# Mutating an antibody Fv against Protein VAC14 homolog

Target, Protein VAC14 homolog: MQIKHVIQTLSQEFALSQHPHSRKGGLIGLAACSIALGKDSGLYLKELIEPVLTCFNDADSRLRYYACEALYNIVKVARGAVLPHFNVLFDGLSKLAADPDPNVKSGSELLDRLLKVFVLGLRLYF

Starting heavy (HC) and light (LC) variable domains, each numbered sequentially: VH: QVQLVQSGAELKKPGSSVKVSCKASGYTFTDYNINWVKQAPGQGLEWIGRIDPEEDETHYNQDFKDKATLTVDKSTNTAYMELSSLRSEDTAVYYCARYKKQAFKDWGQGTLVTVSS VL: DIQMTQSPSTLSASVGDRVTITCKASENILSMLSWYQQKPGKAPKLLIYGISNLQTGVPSRFSGSGSGTDFTLTISSLQPDDFATYYCGQSLSIPYTFGQGTKVEVK

Co-folded model of the target and the binder:
Amino acid sequence: MQIKHVIQTLSQEFALSQHPHSRKGGLIGLAACSIALGKDSGLYLKELIEPVLTCFNDADSRLRYYACEALYNIVKVARGAVLPHFNVLFDGLSKLAADPDPNVKSGSELLDRLLKVFVLGLRLYF
Amino acid sequence: QVQLVQSGAELKKPGSSVKVSCKASGYTFTDYNINWVKQAPGQGLEWIGRIDPEEDETHYNQDFKDKATLTVDKSTNTAYMELSSLRSEDTAVYYCARYKKQAFKDWGQGTLVTVSS
Amino acid sequence: DIQMTQSPSTLSASVGDRVTITCKASENILSMLSWYQQKPGKAPKLLIYGISNLQTGVPSRFSGSGSGTDFTLTISSLQPDDFATYYCGQSLSIPYTFGQGTKVEVK
């Protein structure tokens, strides 16, 4: 599928590049791809989130921050479609919450609140 | 065609140092990190560290941070690893490798460093 | 540090056999798993990156699968050229780490 190929290119050639500028561009591109897909982003969610989550381990704190920002946008668009991926998303978030960089920590708090909205929504149905 | 050509085998006495070279060709040297990997005789692979040739930025395995020093010469497309205060447990084959697409894609032929008293 | 554990350590097989090697990570490494082949006196050679992507020039009898922490390298029909030592490696976080290796030898 053409959409899956675009996501794979943004991932492998950009977000997972060794060059910080390429990684930043890839993270922005993956978030933009998610926004463009809208509700259909749920069909490609694994491919969208895995390269972003990989960047949570980036040695460069700016890249970790951009990755957190990209994931926020992807989760915001996908909404309830993230629930099958909750464990891997929460694990990544836990790592950023302990990040030594205060900007990364602050970004992780915003993402935590967004994920909790979807979890609380499920609890309200019961 | 990507090539990483390493300097030749070294026989060293304990307490000395050695500098291994890794000359890159077939790609833009500053576009990819060079990694160094140790393989002791009959043993597996142990990552030593990496260097970003564009930024001259290094990251080391904690086990090697007082042992290895990584540098590059952009004018000759050559990466270097210096091992200091050599001991017998430093006897190994040392590889340089180019990281690309989530993996170590291209490897040098290896440099045997033997430390003998 | 992320520990990579391979099994078996040694595997005896004949030409034509289906060979399976497993690799387990001590924590989720997402898709940042690669497989390498090494013959005596030679540098490792990349076979598979990103769990299942076959490196250019590697025969299609090699395949990779798995997710998260559990990964498998499969050789569908072992050839004489495939007797070697195989390593998995993770590149999610530094220090990058490798499995201890699996030697595939003639039965």
């Amino acid at each position: 599928m053409q959409i899956k190929h675009v996501i794979q290119t943004l991932s492998q050639e950009f977000a997972l590049s060794q060059h910080p500028h390429s990684r930043k561009g890839g993270l922005i591109g993956l978030a933009a791809c998610s926004i463009a897909l809208g509700k259909d982003s749920g069909l490609y969610l694994k491919e969208l989130i895995e390269p972003v989550l990989t960047c949570f381990n980036d040695a460069d704190s700016r890249l970790r921050y951009y990755a957190c920002e990209a994931l926020y946008n992807i989760v915001k668009v996908a909404r309830g479609a993230v629930l099958p991926h909750f464990n891997v998303l929460f694990d990544g978030l836990s790592k950023l919450a302990a990040d030594p960089d205060p900007n990364v920590k602050s970004g992780s708090e915003l993402l935590d609140r967004l994920l909790k909205v979807f979890v609380l929504g499920l609890r309200l149905y019961f | 065609q990507v090539q990483l050509v390493q300097s030749g085998a070294e026989l060293k006495k304990p307490g000395s140092s050695v500098k291994v070279s890794c000359k890159a060709s077939g790609y833009t040297f500053t576009d990819y990190n060079i990694n160094w990997v140790k393989q002791a005789p009959g043993q597996g692979l142990e990552w030593i560290g990496r260097i970003d040739p564009e930024e001259d930025e290094t990251h080391y395995n904690q086990d090697f941070k007082d042992k290895a020093t990584l540098t590059v010469d952009k004018s000759t497309n050559t990466a270097y690893m210096e091992l200091s205060s050599l001991r017998s447990e430093d006897t190994a084959v040392y590889y340089c490798a180019r990281y690309k697409k989530q993996a170590f894609k291209d490897w040098g032929q290896g440099t045997l460093v033997t430390v003998s008293s | 540090d992320i520990q990579m554990t391979q099994s078996p350590s040694t595997l005896s097989a004949s030409v034509g056999d289906r060979v399976t090697i497993t690799c387990k990570a001590s924590e989720n490494i997402l898709s940042m798993l690669s497989w390498y082949q090494q013959k005596p006196g030679k540098a490792p050679k990349l076979l598979i990156y990103g769990i299942s992507n076959l490196q250019t020039g590697v025969p299609s009898r090699f395949s990779g699968s798995g997710s998260g922490t559990d990964f498998t390298l499969t050789i569908s029909s072992l050839q004489p050229d495939d007797f070697a030592t195989y390593y998995c490696g993770q590149s999610l976080s530094i220090p990058y780490t490798f499995g201890q290796g699996t030697k595939v030898e003639v039965k």

All structures and binding outcomes here were predicted, and none was tested experimentally.

## Step 1

Predicted affinity following HC Asn33Tyr and LC Leu30Met/Ser31Asn decreased sharply from the starting design, which remained the reference. HC Asn33 in CDR-H1 had rested against target loop residue Gln18. In CDR-L1, Leu30 had covered the target's helical Leu53 and Thr54, while Ser31 grazed Glu50. The variant had no reliable pose, so crowding by the tyrosine was only one possible cause.

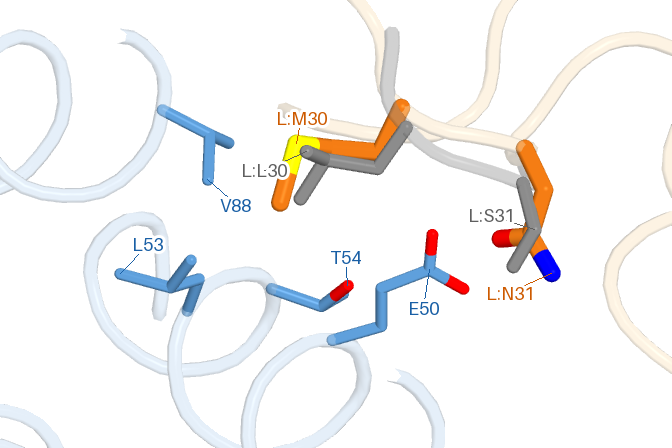
LC Leu30Met/Ser31Asn near target Glu50, Leu53 and Thr54, with old side chains gray, new ones orange and target residues blue. In every panel, a dashed line is a polar contact in that particular model; the text goes by what most predictions agree on, which may be fewer bonds.

## Step 2

HC Lys105Gly with LC Leu30Tyr appeared beneficial to predicted binding and became the reference. The tyrosine kept leucine's contacts and reached target Glu50 and Val88, plausibly because a broad ring suits this partly hydrophobic patch. HC Gln102 also gained a hydrogen bond to the target Leu16 backbone. HC position 105 in CDR-H3 made no lasting contact either way, though an indirect contribution remained possible.

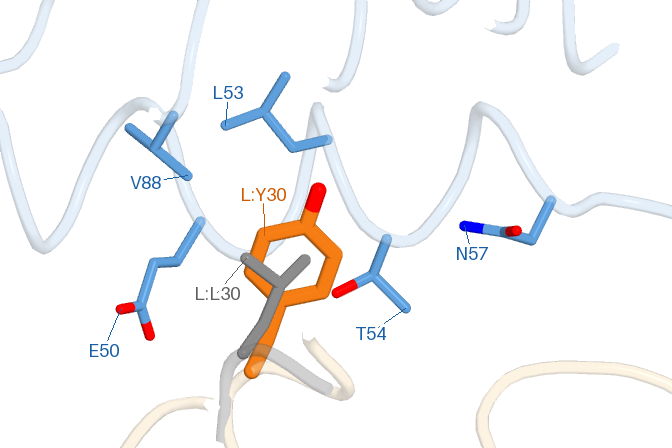
LC Leu30Tyr with target Glu50, Leu53, Thr54 and Val88.

## Step 3

Modelled binding after HC Tyr32Asp/Gln102Leu and LC Tyr30Leu deteriorated greatly. The restored LC leucine touched only target Leu53. HC Leu102 still lay against target Leu16 but had no amide to bond with its backbone, and HC Asp32 merely brushed Gln18 and His19. A new hydrogen bond from LC Ser31 to target Glu50 apparently could not compensate.

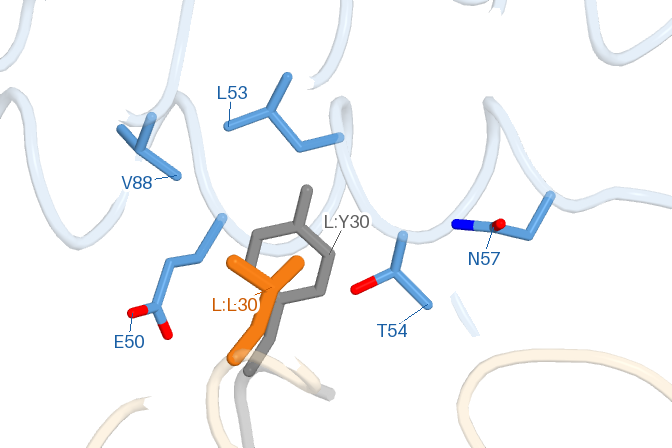
LC Tyr30Leu with target Leu53, Thr54 and Val88.

## Step 4

Relative to the reference, HC Asn33Gly with LC Met32Gln/Leu92Ala probably bound better by prediction, and all three were kept. HC position 33 gave up its packing and backbone hydrogen bond with target Gln18, but HC Asn35 now bonded to that glutamine and HC Arg50 packed against it, despite nearing the like-charged target Arg23. Removing a side chain may have let Gln18 settle between them. In CDR-L3, Ala92 traded leucine's packing on target Thr54 and Asn57 for a backbone hydrogen bond to Asn57. LC Gln32 only skimmed target Leu16 and Thr54, the latter previously covered by methionine.

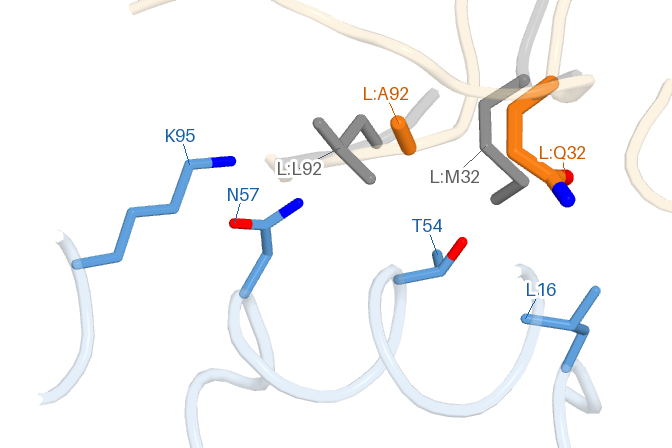
LC Met32Gln/Leu92Ala with target Leu16, Thr54 and Asn57.

## Step 5

The binder with HC Asp31Gly and LC Ala92Gly was predicted to underperform the reference by a wide margin. HC position 31 had no persistent contact before or after. LC Gly92 lost the bond to target Asn57, and LC Ser31 lost its bond to Glu50. Since glycine has the same backbone groups as alanine, added flexibility was a plausible explanation.

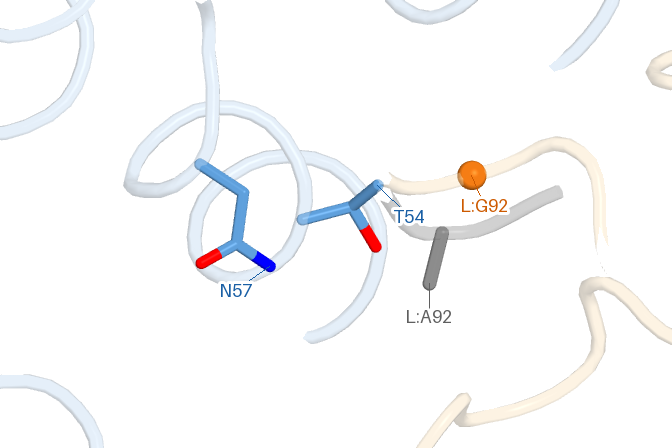
LC Ala92Gly with target Thr54 and Asn57.

## Step 6

Following HC Tyr32Phe/Asp52Gly, computed affinity decreased against the reference. Asp52 in CDR-H2 had packed against and hydrogen-bonded to target His19, and glycine did neither, although HC Pro53 picked up some packing. HC Phe32 lost only a glancing contact with target Glu13. Leaving the histidine without its polar partner seemed the likelier cost.

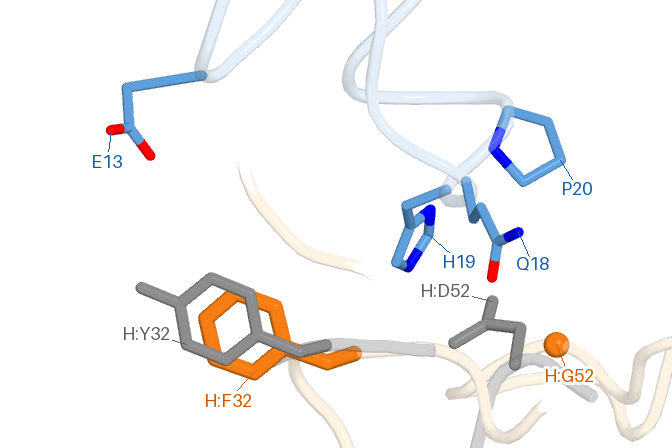
HC Tyr32Phe/Asp52Gly with target Glu13, Gln18 and His19.

## Step 7

HC Asp31Asn/Gly33Val appeared detrimental to modelled binding. HC Val33 pressed against target Gln18, and HC Asn31 just reached His19. Meanwhile HC Asp52 lost its bond to target His19, HC Glu57 its packing on Pro20, and HC Gln102 a bond to the Gln12 backbone. The branched valine may have displaced the target loop, outweighing gains that included a salt bridge from HC Lys101 to target Glu13.

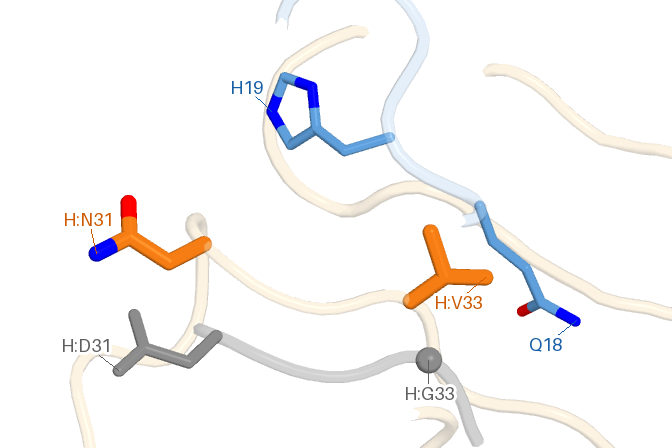
HC Asp31Asn/Gly33Val with target Gln18 and His19.

## Step 8

Predicted binding after HC Tyr32Ala/Ile34Leu and LC Tyr30Arg deteriorated severely, leaving no trustworthy pose. Both HC residues had been marginal contacts, whereas the LC tyrosine had covered a broad patch. A flexible, charged arginine probably suited target Leu53 and Val88 poorly, though the HC mutations could also have disturbed CDR-H1.

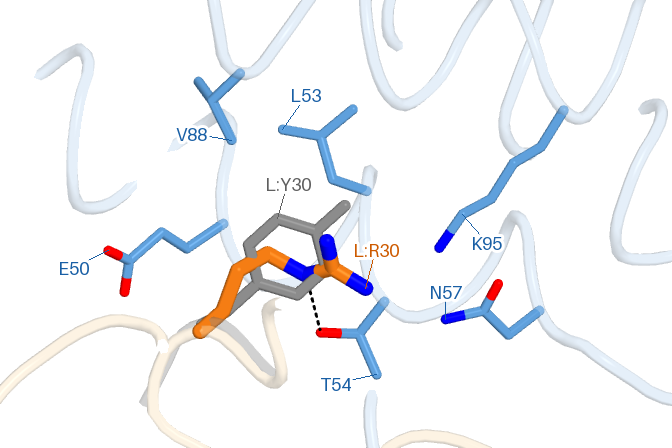
LC Tyr30Arg with target Glu50, Leu53, Thr54 and Val88.

## Step 9

Compared with the reference, HC His59Glu/Phe104Leu was expected to bind better and was carried forward. The mutated residues' own contacts did not explain this: position 59 in CDR-H2 still grazed target Ala59, and position 104 stayed off the target. Nearby, however, HC Tyr99 gained a hydrogen bond to the target Leu16 backbone, and HC Gln102 exchanged its bonds to the Gln12 and Leu16 backbones for one to the Gln12 side chain. LC Gln32 settled onto target Leu16, while LC Ser31 lost its bond to Glu50. CDR-H3 may have repacked around the smaller leucine.

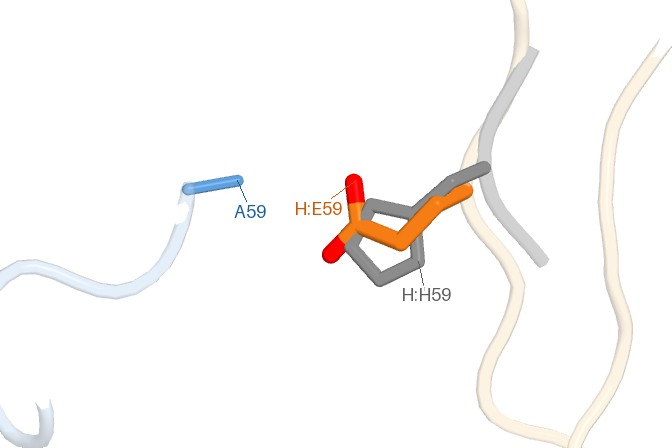
HC His59Glu with target Ala59.

## Step 10

The binder with HC Tyr32Asn/Asp52Thr and LC Ser93Ala outbound the reference in the prediction and replaced it. HC Thr52 left target His19 to pack on Gln18, and HC Glu55 took over the histidine hydrogen bond. Unlike in step 6, His19 thus kept an acidic partner, which may explain the difference. HC Tyr99 added packing on target Ser17. LC Ala93 lay against target Asn57 as serine had, and HC position 32 remained out of contact.

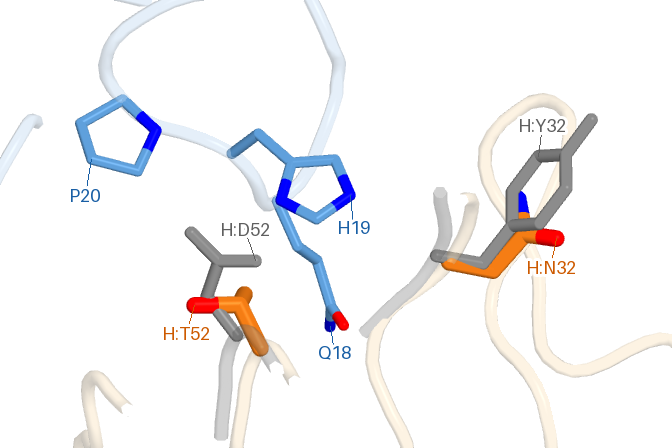
HC Tyr32Asn/Asp52Thr with target Gln18, His19 and Pro20.

## Step 11

With HC Tyr99Phe and LC Tyr30His, predicted affinity fell below that of the reference. Lacking a hydroxyl, HC Phe99 kept its packing on target Gln18 but lost the Leu16 backbone bond and the Ser17 contact. The shorter LC His30 no longer reached target Val88. Either loss could have mattered.

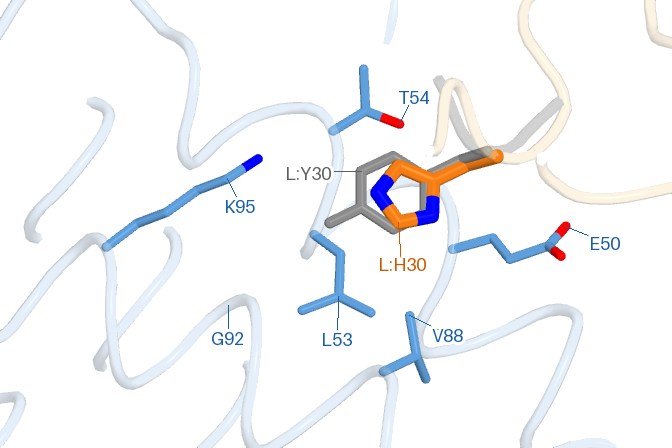
LC Tyr30His with target Glu50, Leu53, Thr54 and Val88.

## Step 12

HC Tyr99Asn with LC Tyr30Arg/Ile94His appeared highly detrimental to computed binding, and no dependable pose emerged. LC Ile94 had only brushed target Ala59, so removing both well-packed tyrosines was the more likely cause. Asparagine was probably too short to span target Leu16 to Gln18.

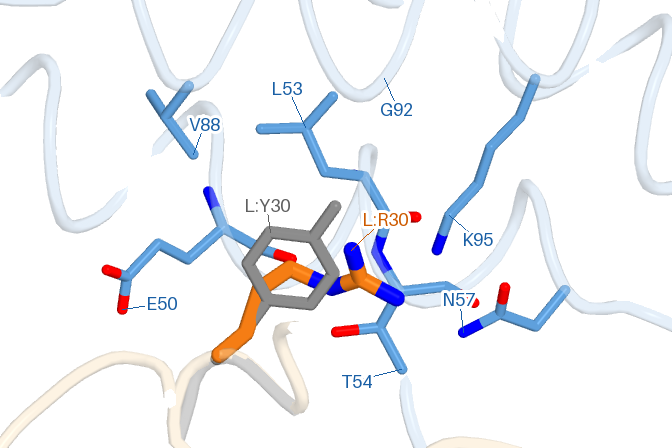
LC Tyr30Arg laid onto the reference pose, near target Leu53, Thr54 and Val88.

## Step 13

Modelled binding after HC Gly33Gln/Tyr99Asp and LC Gln32Glu worsened markedly, again without a credible pose. The HC mutations added bulk beside target Gln18 and removed the ring that had packed on it. The LC mutation put a charge where a neutral amide had met target Leu16 and Thr54. Any of these could have been costly.

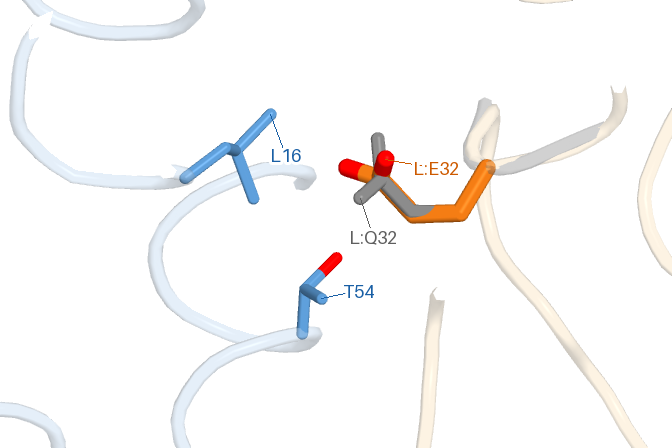
LC Gln32Glu laid onto the reference pose, near target Leu16 and Thr54.

## Step 14

Relative to the reference, HC Gly33Lys with LC Tyr30Phe was predicted to bind much worse, and its pose was unresolved. Phenylalanine preserved the ring that had covered the target Leu53 patch, so suspicion fell mainly on the long, charged lysine beside target Gln18. A role for the missing hydroxyl could not be excluded.

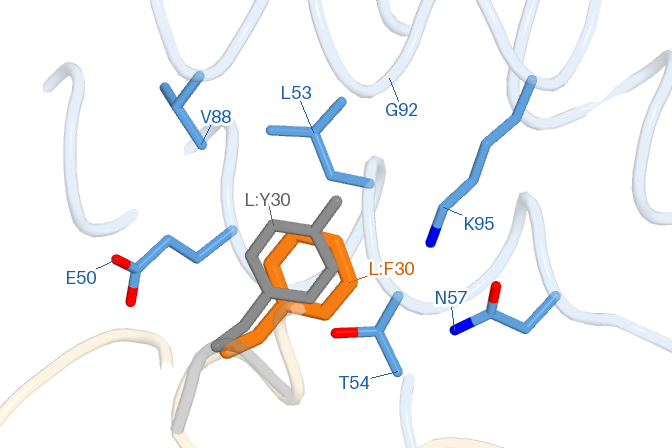
LC Tyr30Phe laid onto the reference pose, near target Glu50, Leu53, Thr54 and Val88.

## The final design

The best design came from step 10, with a confidently modelled interface and far better predicted binding than the start. It carried HC Tyr32Asn/Asn33Gly/Asp52Thr/His59Glu/Phe104Leu/Lys105Gly and LC Leu30Tyr/Met32Gln/Leu92Ala/Ser93Ala.

Final sequence: VH: QVQLVQSGAELKKPGSSVKVSCKASGYTFTDNGINWVKQAPGQGLEWIGRITPEEDETEYNQDFKDKATLTVDKSTNTAYMELSSLRSEDTAVYYCARYKKQALGDWGQGTLVTVSS VL: DIQMTQSPSTLSASVGDRVTITCKASENIYSQLSWYQQKPGKAPKLLIYGISNLQTGVPSRFSGSGSGTDFTLTISSLQPDDFATYYCGQSAAIPYTFGQGTKVEVK

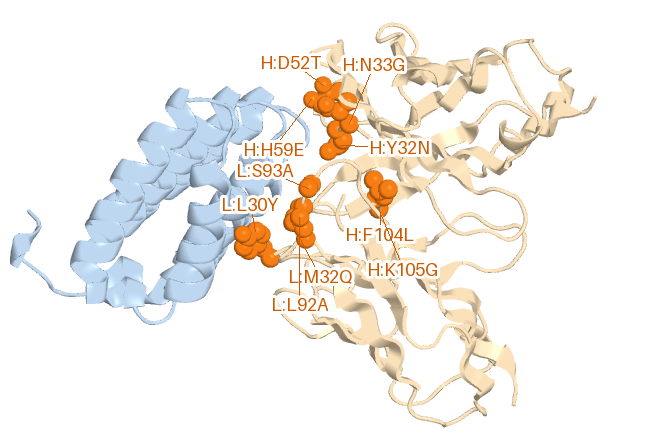
The final complex, with the target pale blue, the binder pale orange and side chains differing from the start as orange spheres.

## What the predictions favored

Because mutations always came in groups, each preference was an inference. Around the target loop, the predictions favored room and polar partners. Glycine at HC 33 left space for target Gln18, which hydrogen-bonded to HC Asn35 and LC Tyr96 and packed against HC Arg50, Thr52 and Tyr99. Target His19 was best served by an acidic partner, finally HC Glu55. The target Leu16 backbone took the hydroxyl of HC Tyr99, and target Gln12 the amide of HC Gln102.

On the target's helices, they favored tyrosine at LC 30 across Glu50, Leu53, Thr54 and Val88, neutral glutamine at LC 32 against Leu16 and Thr54, and alanines at LC 92 and 93 beside Asn57. LC Glu27 supplied a salt bridge to target Lys95.

The changes to avoid, on these predictions, were bulk at HC 33, replacing the tyrosine at HC 99 or LC 30, glycine at LC 92, and leaving target His19 without a hydrogen-bond partner.